Mutating a minibinder against the thioredoxin-like protein YusE

The target is YusE, a thioredoxin-like protein from Paenibacillaceae (the sequence may be one domain of it). The site combines loops with adjoining helices, and the binder is an 88-residue minibinder.

Target sequence: MNTKQSKITELNEKQLHALANIDIGKAAVLFTTPFCGTCKVALKMLEIVAETNVPYHLYQANINFTPFFREHWQIKSIPALVIIENGSIAKTIYAMRSVADLYEQLT

Starting binder: SDELFEVIEELLGEDLSEEQKEAFKEEVKNLPIDDPVDLDNIQFEDKDDAKMFLKVAYYFFKGEELENYDEKALDKLADRAIEVVERQ

Here is the predicted structure of the unmutated complex.
């Protein structure tokens, strides 16, 4: 039996610049680091949400490789889910308590 | 741990001074995460996690992302990093 789960595409800094300058509607970027246990939990929750009908294009980025965006988007804590609507930041979510909670915030 | 830095040094192709090692430890401690991480008690959930750690270390010391590295060699370094961490 072969099953394949959705993977959240990781963006580098060039790809984040492109995302920030192109209006693709609704997008969300989860910022993480490999030094962060709660980041793995947040990513797993986002991967589950990604298999649903949420109206956001979902991505991830490593904060250590994106120093411009850490500063420019004023990311204060990680994991952080940056919500982008119409080419600009709509909000940043730091409280990702459960799959249900995350789904509600993305619908 | 000195053993984890030996893996990093092999990836870099150069030895690190004690000052460089302390700088990386401080960088990791200063990440804005809820549960601060110490390189002496860091854990990897899988090999991809260990590979990402090595890439972050590479970026810190070289100032650029790791590219065009032998995948088999990176795989072996990741395995060694996991073994080192599990012994801590």

On the target, the site takes in the loop from Thr33 to Cys36, nearby Lys40, the stretch from Asn62 to Arg70, and the loop from Lys76 to Ile78. All structures and binding effects here are computed, and would need experiments to confirm them. Each mutant is made from and compared with the best design so far, which I call the incumbent.

1. I'd call Glu27Tyr/Asp38Thr a predicted winner for binding the target. Glu27, in the binder's second helix, has no steady contact, whereas tyrosine lies against target Asn64 and hydrogen bonds to it. Binder loop position 38 makes no lasting contact either way, so the tyrosine is the likelier contributor. Elsewhere, binder Pro32 settles against target Ile78, while binder Val28 and Val37 leave target Phe35. Both mutations carry forward.

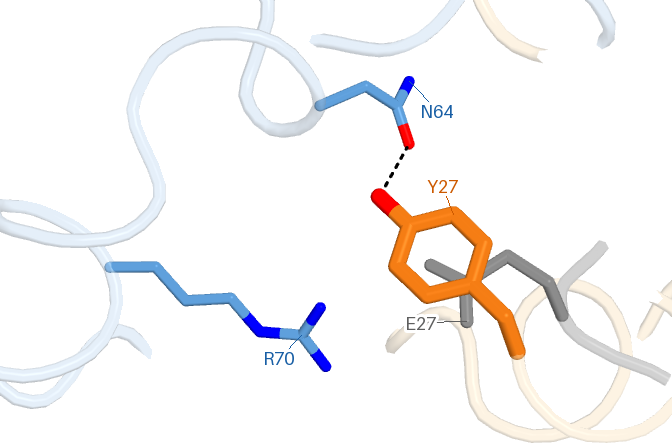
Glu27Tyr beside target Asn64 and Arg70, with the old side chain gray, the new one orange and target residues blue. Each close-up shows one of several predicted models, with close polar atoms joined by dashes; the text follows the consensus of the predictions, so the two can differ.

2. Here's the takeaway for Ile33Asn/Glu45Phe: predicted binding deteriorates. In the binder's loop, Ile33 rests on target Thr33, Cys36 and Ile78, but polar asparagine only grazes that area. Binder Phe45 touches target Gly37 and Lys40 but cannot keep glutamate's salt bridge to the lysine. New contacts, including a backbone hydrogen bond from binder Asp34 to target Ile78, apparently don't compensate.

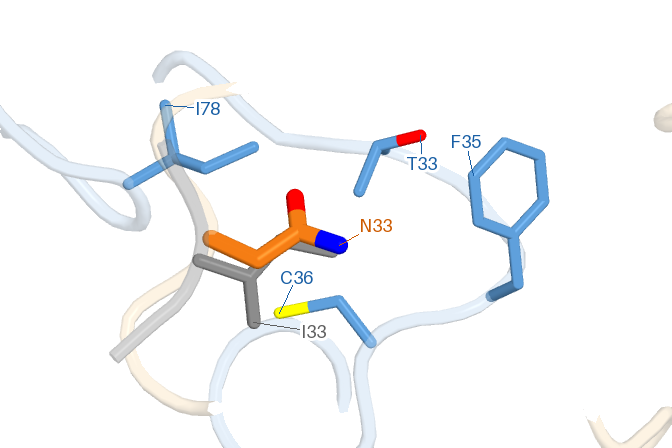
Ile33Asn with target Thr33, Phe35, Cys36 and Ile78.

3. Following Asp34Pro/Val56Ile, this binder is predicted to bind more strongly. In the binder's third helix, Ile56 keeps valine's contacts with target Phe35, Asn64 and Phe65 and also reaches target Pro34, so the extra carbon plausibly fills spare room. The binder's own Pro34, like the aspartate it replaces, only skims the target, though it may stiffen the loop. Both join the incumbent.

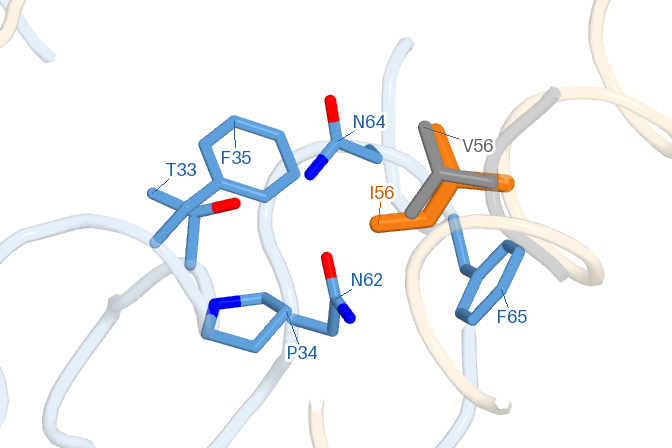
Val56Ile with target Pro34, Phe35, Asn64 and Phe65.

4. The Tyr27Ile/Leu31Glu variant loses a great deal of predicted affinity. It has no reliable bound structure, so I can only reason from the incumbent's contacts. Isoleucine cannot make binder Tyr27's hydrogen bond to target Asn64, and glutamate puts a charge where the binder's loop residue Leu31 meets the ring of target Phe35.

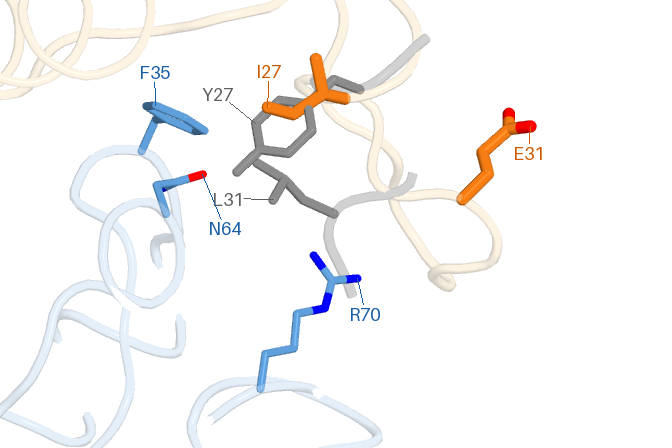
Tyr27Ile/Leu31Glu laid onto the incumbent's pose, with target Phe35, Asn64 and Arg70.

5. I'd call Tyr27Glu/Ile56Val a loser for predicted binding. Restoring these two starting residues removes the hydrogen bond to target Asn64 and position 56's reach to target Pro34, and binder Ile33 also slips off target Thr33. This suggests that Tyr27, Ile56 or both contribute to the earlier gains.

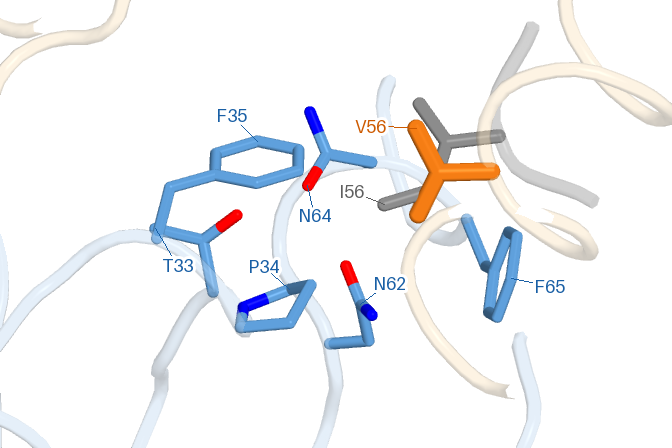
Ile56Val with target Pro34, Phe35, Asn64 and Phe65.

6. The takeaway for Leu31Gly/Ile56Asn: modelled binding deteriorates sharply, and no dependable complex emerges. Glycine removes a side chain that covers target Phe35, and may loosen the binder's loop. Asparagine is close to isoleucine in size, but burying its amide among target Pro34, Phe35 and Phe65 is probably costly.

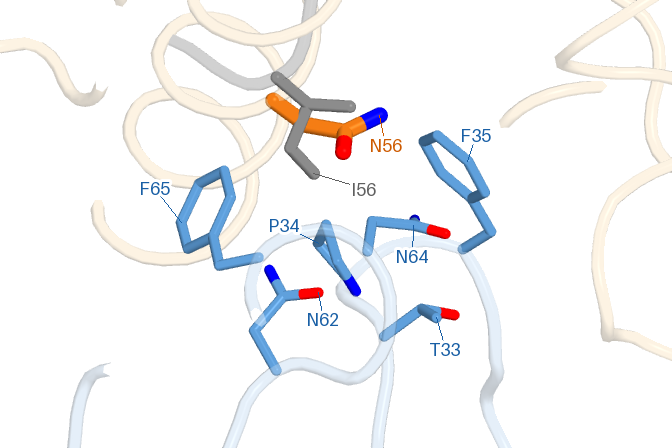
Ile56Asn with target Pro34, Phe35, Asn64 and Phe65.

7. Following Leu31Phe/Glu45Lys, the binder is expected to bind far more weakly, and its placement is uncertain. Binder Glu45 pairs with target Lys40, so a lysine there would turn attraction into repulsion. Phenylalanine keeps binder position 31 hydrophobic but may be too bulky beside target Phe35.

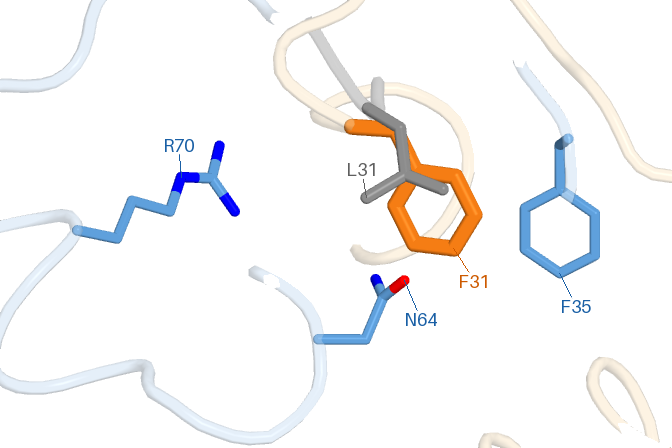
Leu31Phe with target Phe35, Asn64 and Arg70.

8. The Ile42Met/Met52Trp variant loses much of its computed affinity and has no trustworthy pose. In the incumbent, loop residue Ile42 touches target Phe35, and Met52 in the third helix lies against target Pro34 and Phe65. Both replacements are hydrophobic, so I suspect shape: a rigid indole may not fit where flexible methionine does.

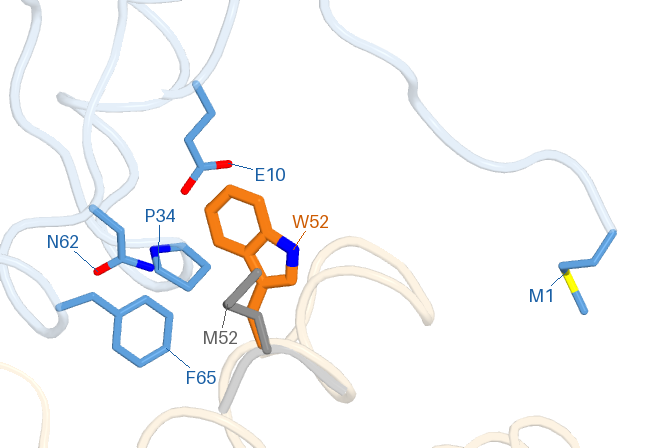
Met52Trp with target Pro34, Asn62 and Phe65.

9. I'd call Tyr27Leu/Asp49Thr a heavy loser for predicted binding, with no clear docking position. Asp49, in the binder's third helix, touches target Pro34 and forms a salt bridge with target Lys40. Threonine lacks the charge and leucine lacks tyrosine's hydroxyl for target Asn64, so two polar links presumably go at once.

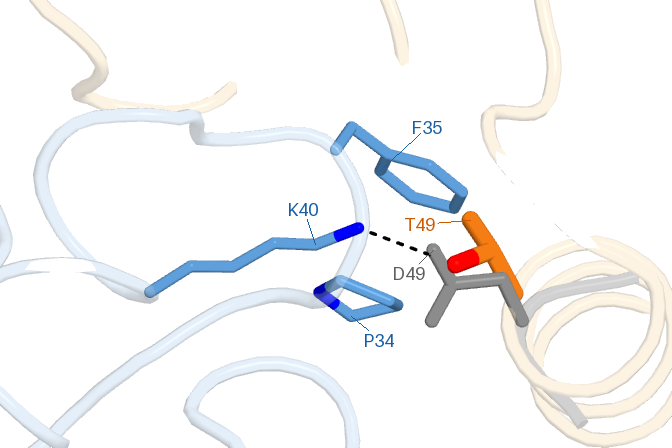
Asp49Thr with target Pro34, Phe35 and Lys40.

10. Here's the takeaway for Met52Tyr/Ile56His: computed binding falls steeply, leaving the complex ill defined. Both original binder residues lean on target Pro34 and Phe65. Putting two stiff, partly polar rings a helical turn apart may crowd a patch that suits aliphatic side chains.

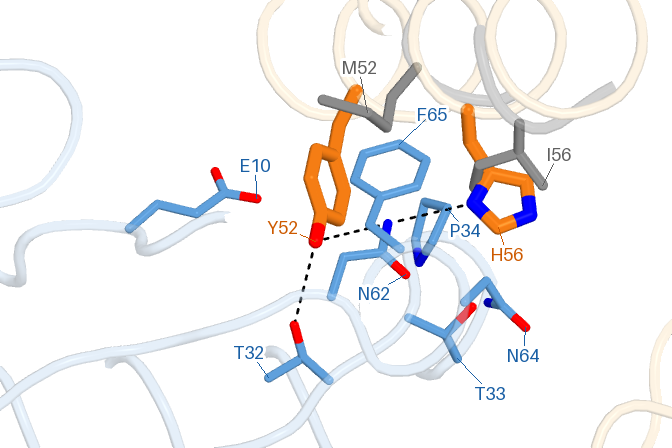
Met52Tyr/Ile56His with target Pro34, Asn62, Asn64 and Phe65.

11. Following Glu45Ala/Ile56Gln, predicted binding is much weaker, and no convincing arrangement appears. Alanine gives up both the contact and the salt bridge with target Lys40. Glutamine, like asparagine earlier, brings a polar amide to the largely nonpolar surface under binder Ile56. Either could account for the drop.

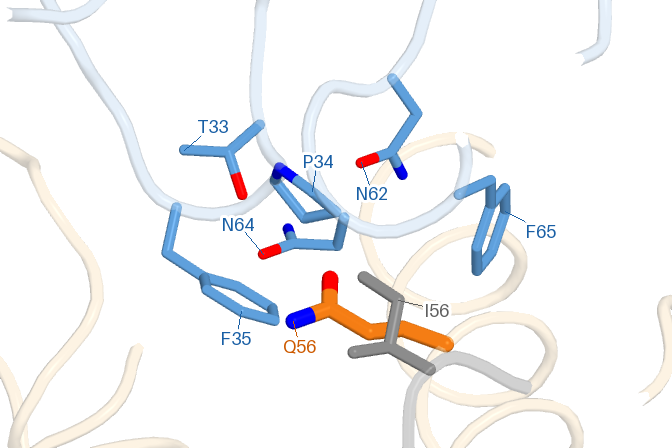
Ile56Gln with target Pro34, Phe35, Asn64 and Phe65.

12. The Tyr27Met/Leu31Phe variant suffers a large loss of predicted affinity and cannot be placed reliably. Methionine is a poor substitute for tyrosine as a hydrogen bond partner of target Asn64, and phenylalanine again may crowd target Phe35. Both mutants carrying Leu31Phe so far fare badly, but neither isolates it.

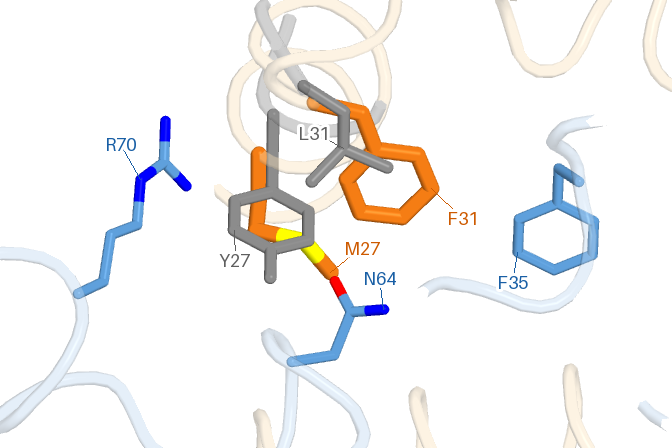
Tyr27Met/Leu31Phe with target Phe35, Asn64 and Arg70.

13. I'd call Glu45Leu/Phe53Ile a loser by a wide margin for modelled binding, without a credible bound structure. Leucine has roughly glutamate's bulk but no charge to offer target Lys40. Phe53, in the binder's third helix, meets target Phe35, an aromatic contact that the shorter isoleucine may not replace.

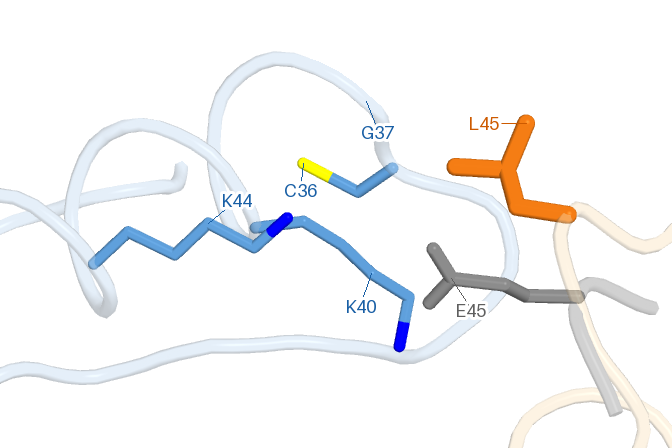
Glu45Leu with target Cys36, Gly37, Lys40 and Lys44.

14. The takeaway for Tyr27Phe/Pro34Glu: predicted binding deteriorates badly, and the pose is unresolved. Phenylalanine keeps the ring but drops the hydroxyl, which hints that the hydrogen bond to target Asn64 matters. However, binder Pro34, which only brushes target Thr38, Ser77 and Ile78, may hold the loop in a shape that glutamate cannot.

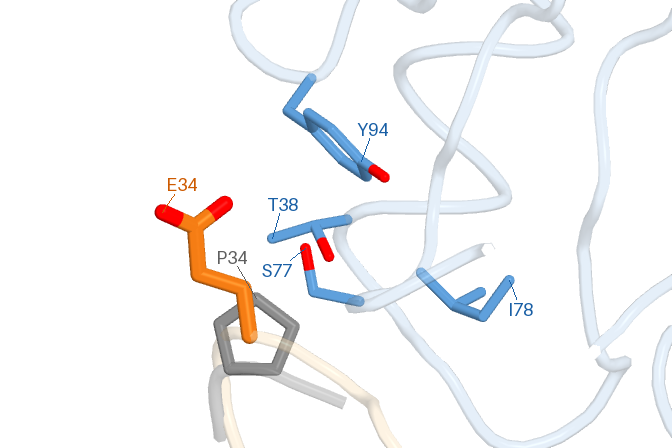
Binder Pro34Glu with target Thr38, Ser77, Ile78 and Tyr94.

15. Following Glu45Asp/Glu65His, this binder is predicted to bind far more strongly. The shorter Asp45 no longer lies along target Lys40 but keeps the salt bridge, suggesting that charge matters more than length. In a later binder loop, Glu65 hardly reaches target Asn12, whereas His65 sits against target Phe65, plausibly covering more of that ring. I can't divide the credit, and both mutations enter the incumbent.

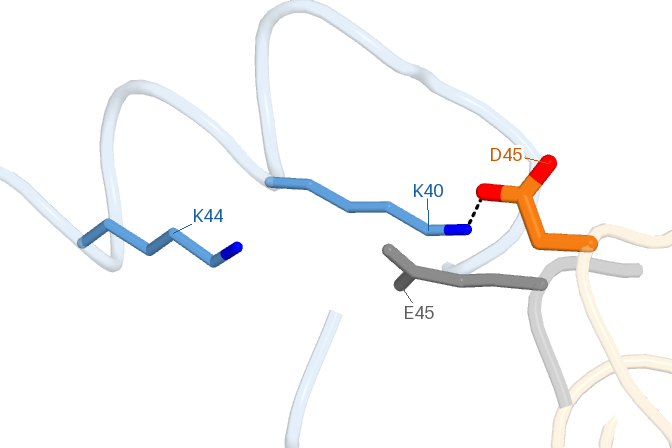
Glu45Asp with target Lys40 and Lys44.

16. The Pro32Glu/Tyr59Phe variant loses a lot of computed affinity. Binder Pro32 nestles among target Ile63, Arg70, Ser77 and Ile78, with a backbone hydrogen bond to Ile78. Glutamate instead touches target Cys36 and hydrogen bonds to target Thr38. The binder's loop seems to shift register: its Leu31 takes over the backbone bond, its Asn30 loses a hydrogen bond to target Arg70, and its Ile33 leaves target Thr33 and Cys36. Phe59, in the binder's third helix, keeps target Phe65 and adds Pro67, so I suspect the loop change.

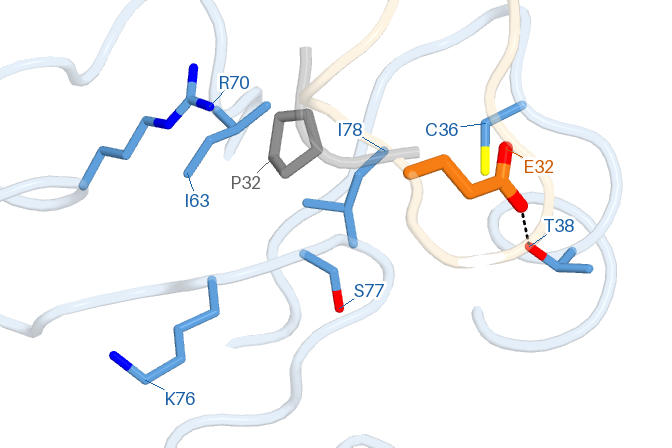
Pro32Glu with target Cys36, Thr38, Ile63, Arg70, Ser77 and Ile78.

17. I'd call Ile33Tyr/Ile56Val a big loser for predicted binding. Binder Tyr33 trades target Ile78 for Phe35, while binder Val56 keeps target Asn64 and Phe65 but loses Pro34 and Phe35. Binder Asp49 picks up target Phe35, yet the overall fit appears poorer.

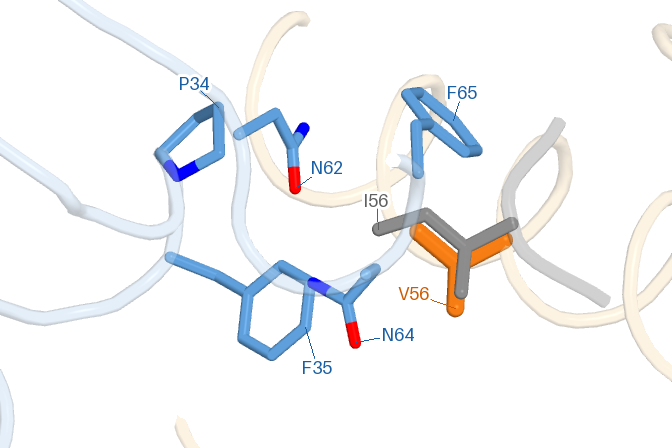
Ile56Val with target Pro34, Phe35, Asn62, Asn64 and Phe65.

18. Here's the takeaway for Asp49Val/His65Trp: expected binding drops severely, with no well-determined complex. Valine removes a salt bridge to target Lys40 and is not especially favorable in a helix. Tryptophan may be too large for histidine's place beside target Phe65.

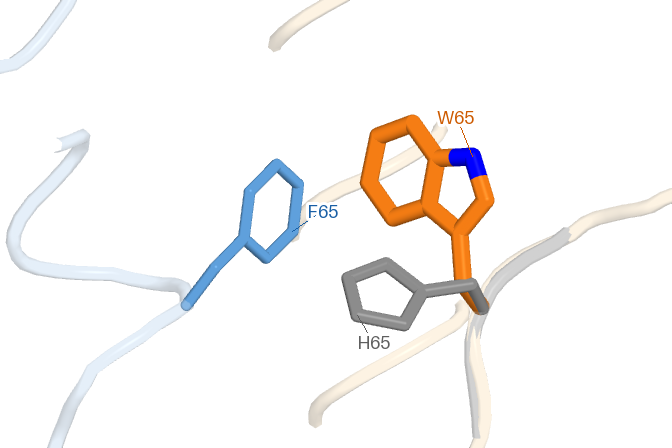
His65Trp laid onto the incumbent's pose, with target Phe65.

19. Following Ile33Met/His65Tyr, the binder is predicted to bind more weakly. Its Met33 keeps target Thr33, Cys36 and Ile78 and adds Phe35, and its Tyr65 still meets target Phe65. Binder Tyr27 even gains packing against target Asn64, and binder Pro32 a backbone hydrogen bond to target Ser77. The contacts don't explain this loss.

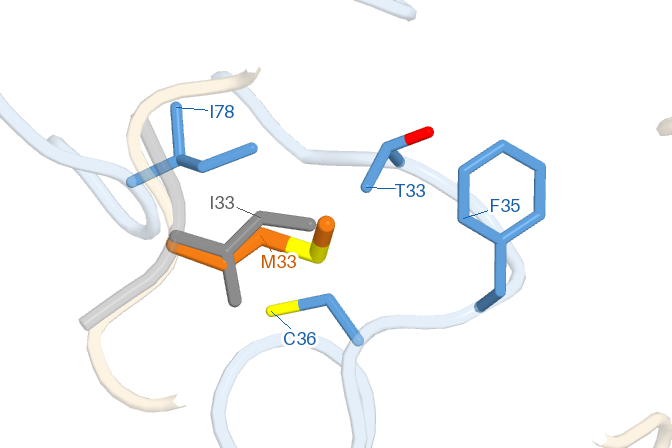
Ile33Met with target Thr33, Phe35, Cys36 and Ile78.

The best design overall is mutant 15, which carries Glu27Tyr/Asp34Pro/Asp38Thr/Glu45Asp/Val56Ile/Glu65His. It is predicted to bind far better than the starting binder, and its interface is modelled with confidence.

Final binder: SDELFEVIEELLGEDLSEEQKEAFKEYVKNLPIPDPVTLDNIQFDDKDDAKMFLKIAYYFFKGEHLENYDEKALDKLADRAIEVVERQ

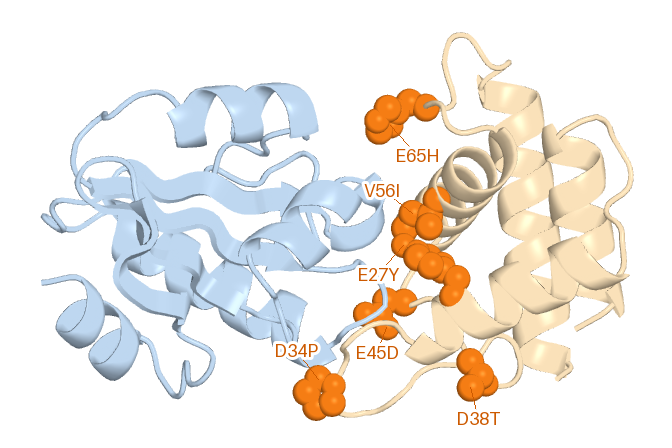
The whole final complex, with the target pale blue, the binder pale orange and side chains that differ from the start as orange spheres.

So what does YusE want from a binder? The mutations come in pairs, so the preference at any one position is an inference. The predictions favor close-fitting, largely hydrophobic cover for target Pro34, Phe35 and Phe65, supplied by binder Ile42, Met52, Phe53, Ile56 and Tyr59, with His65 alongside. At binder position 56, isoleucine does best: valine seems a little small, and every mutant with a polar replacement fares very poorly. In the binder's loop, they favor Pro32 with its backbone bond to target Ile78, Ile33 against target Thr33, Cys36 and Ile78, and Leu31 and Pro34 on either side.

Around that core, the predictions favor a hydrogen-bonding tyrosine at binder position 27 for target Asn64, and acidic side chains at binder positions 45 and 49 for target Lys40. They argue against removing or reversing those charges, giving up the tyrosine's hydroxyl, swapping the loop prolines for glutamate, or putting bulky rings at binder positions 31, 33 and 52.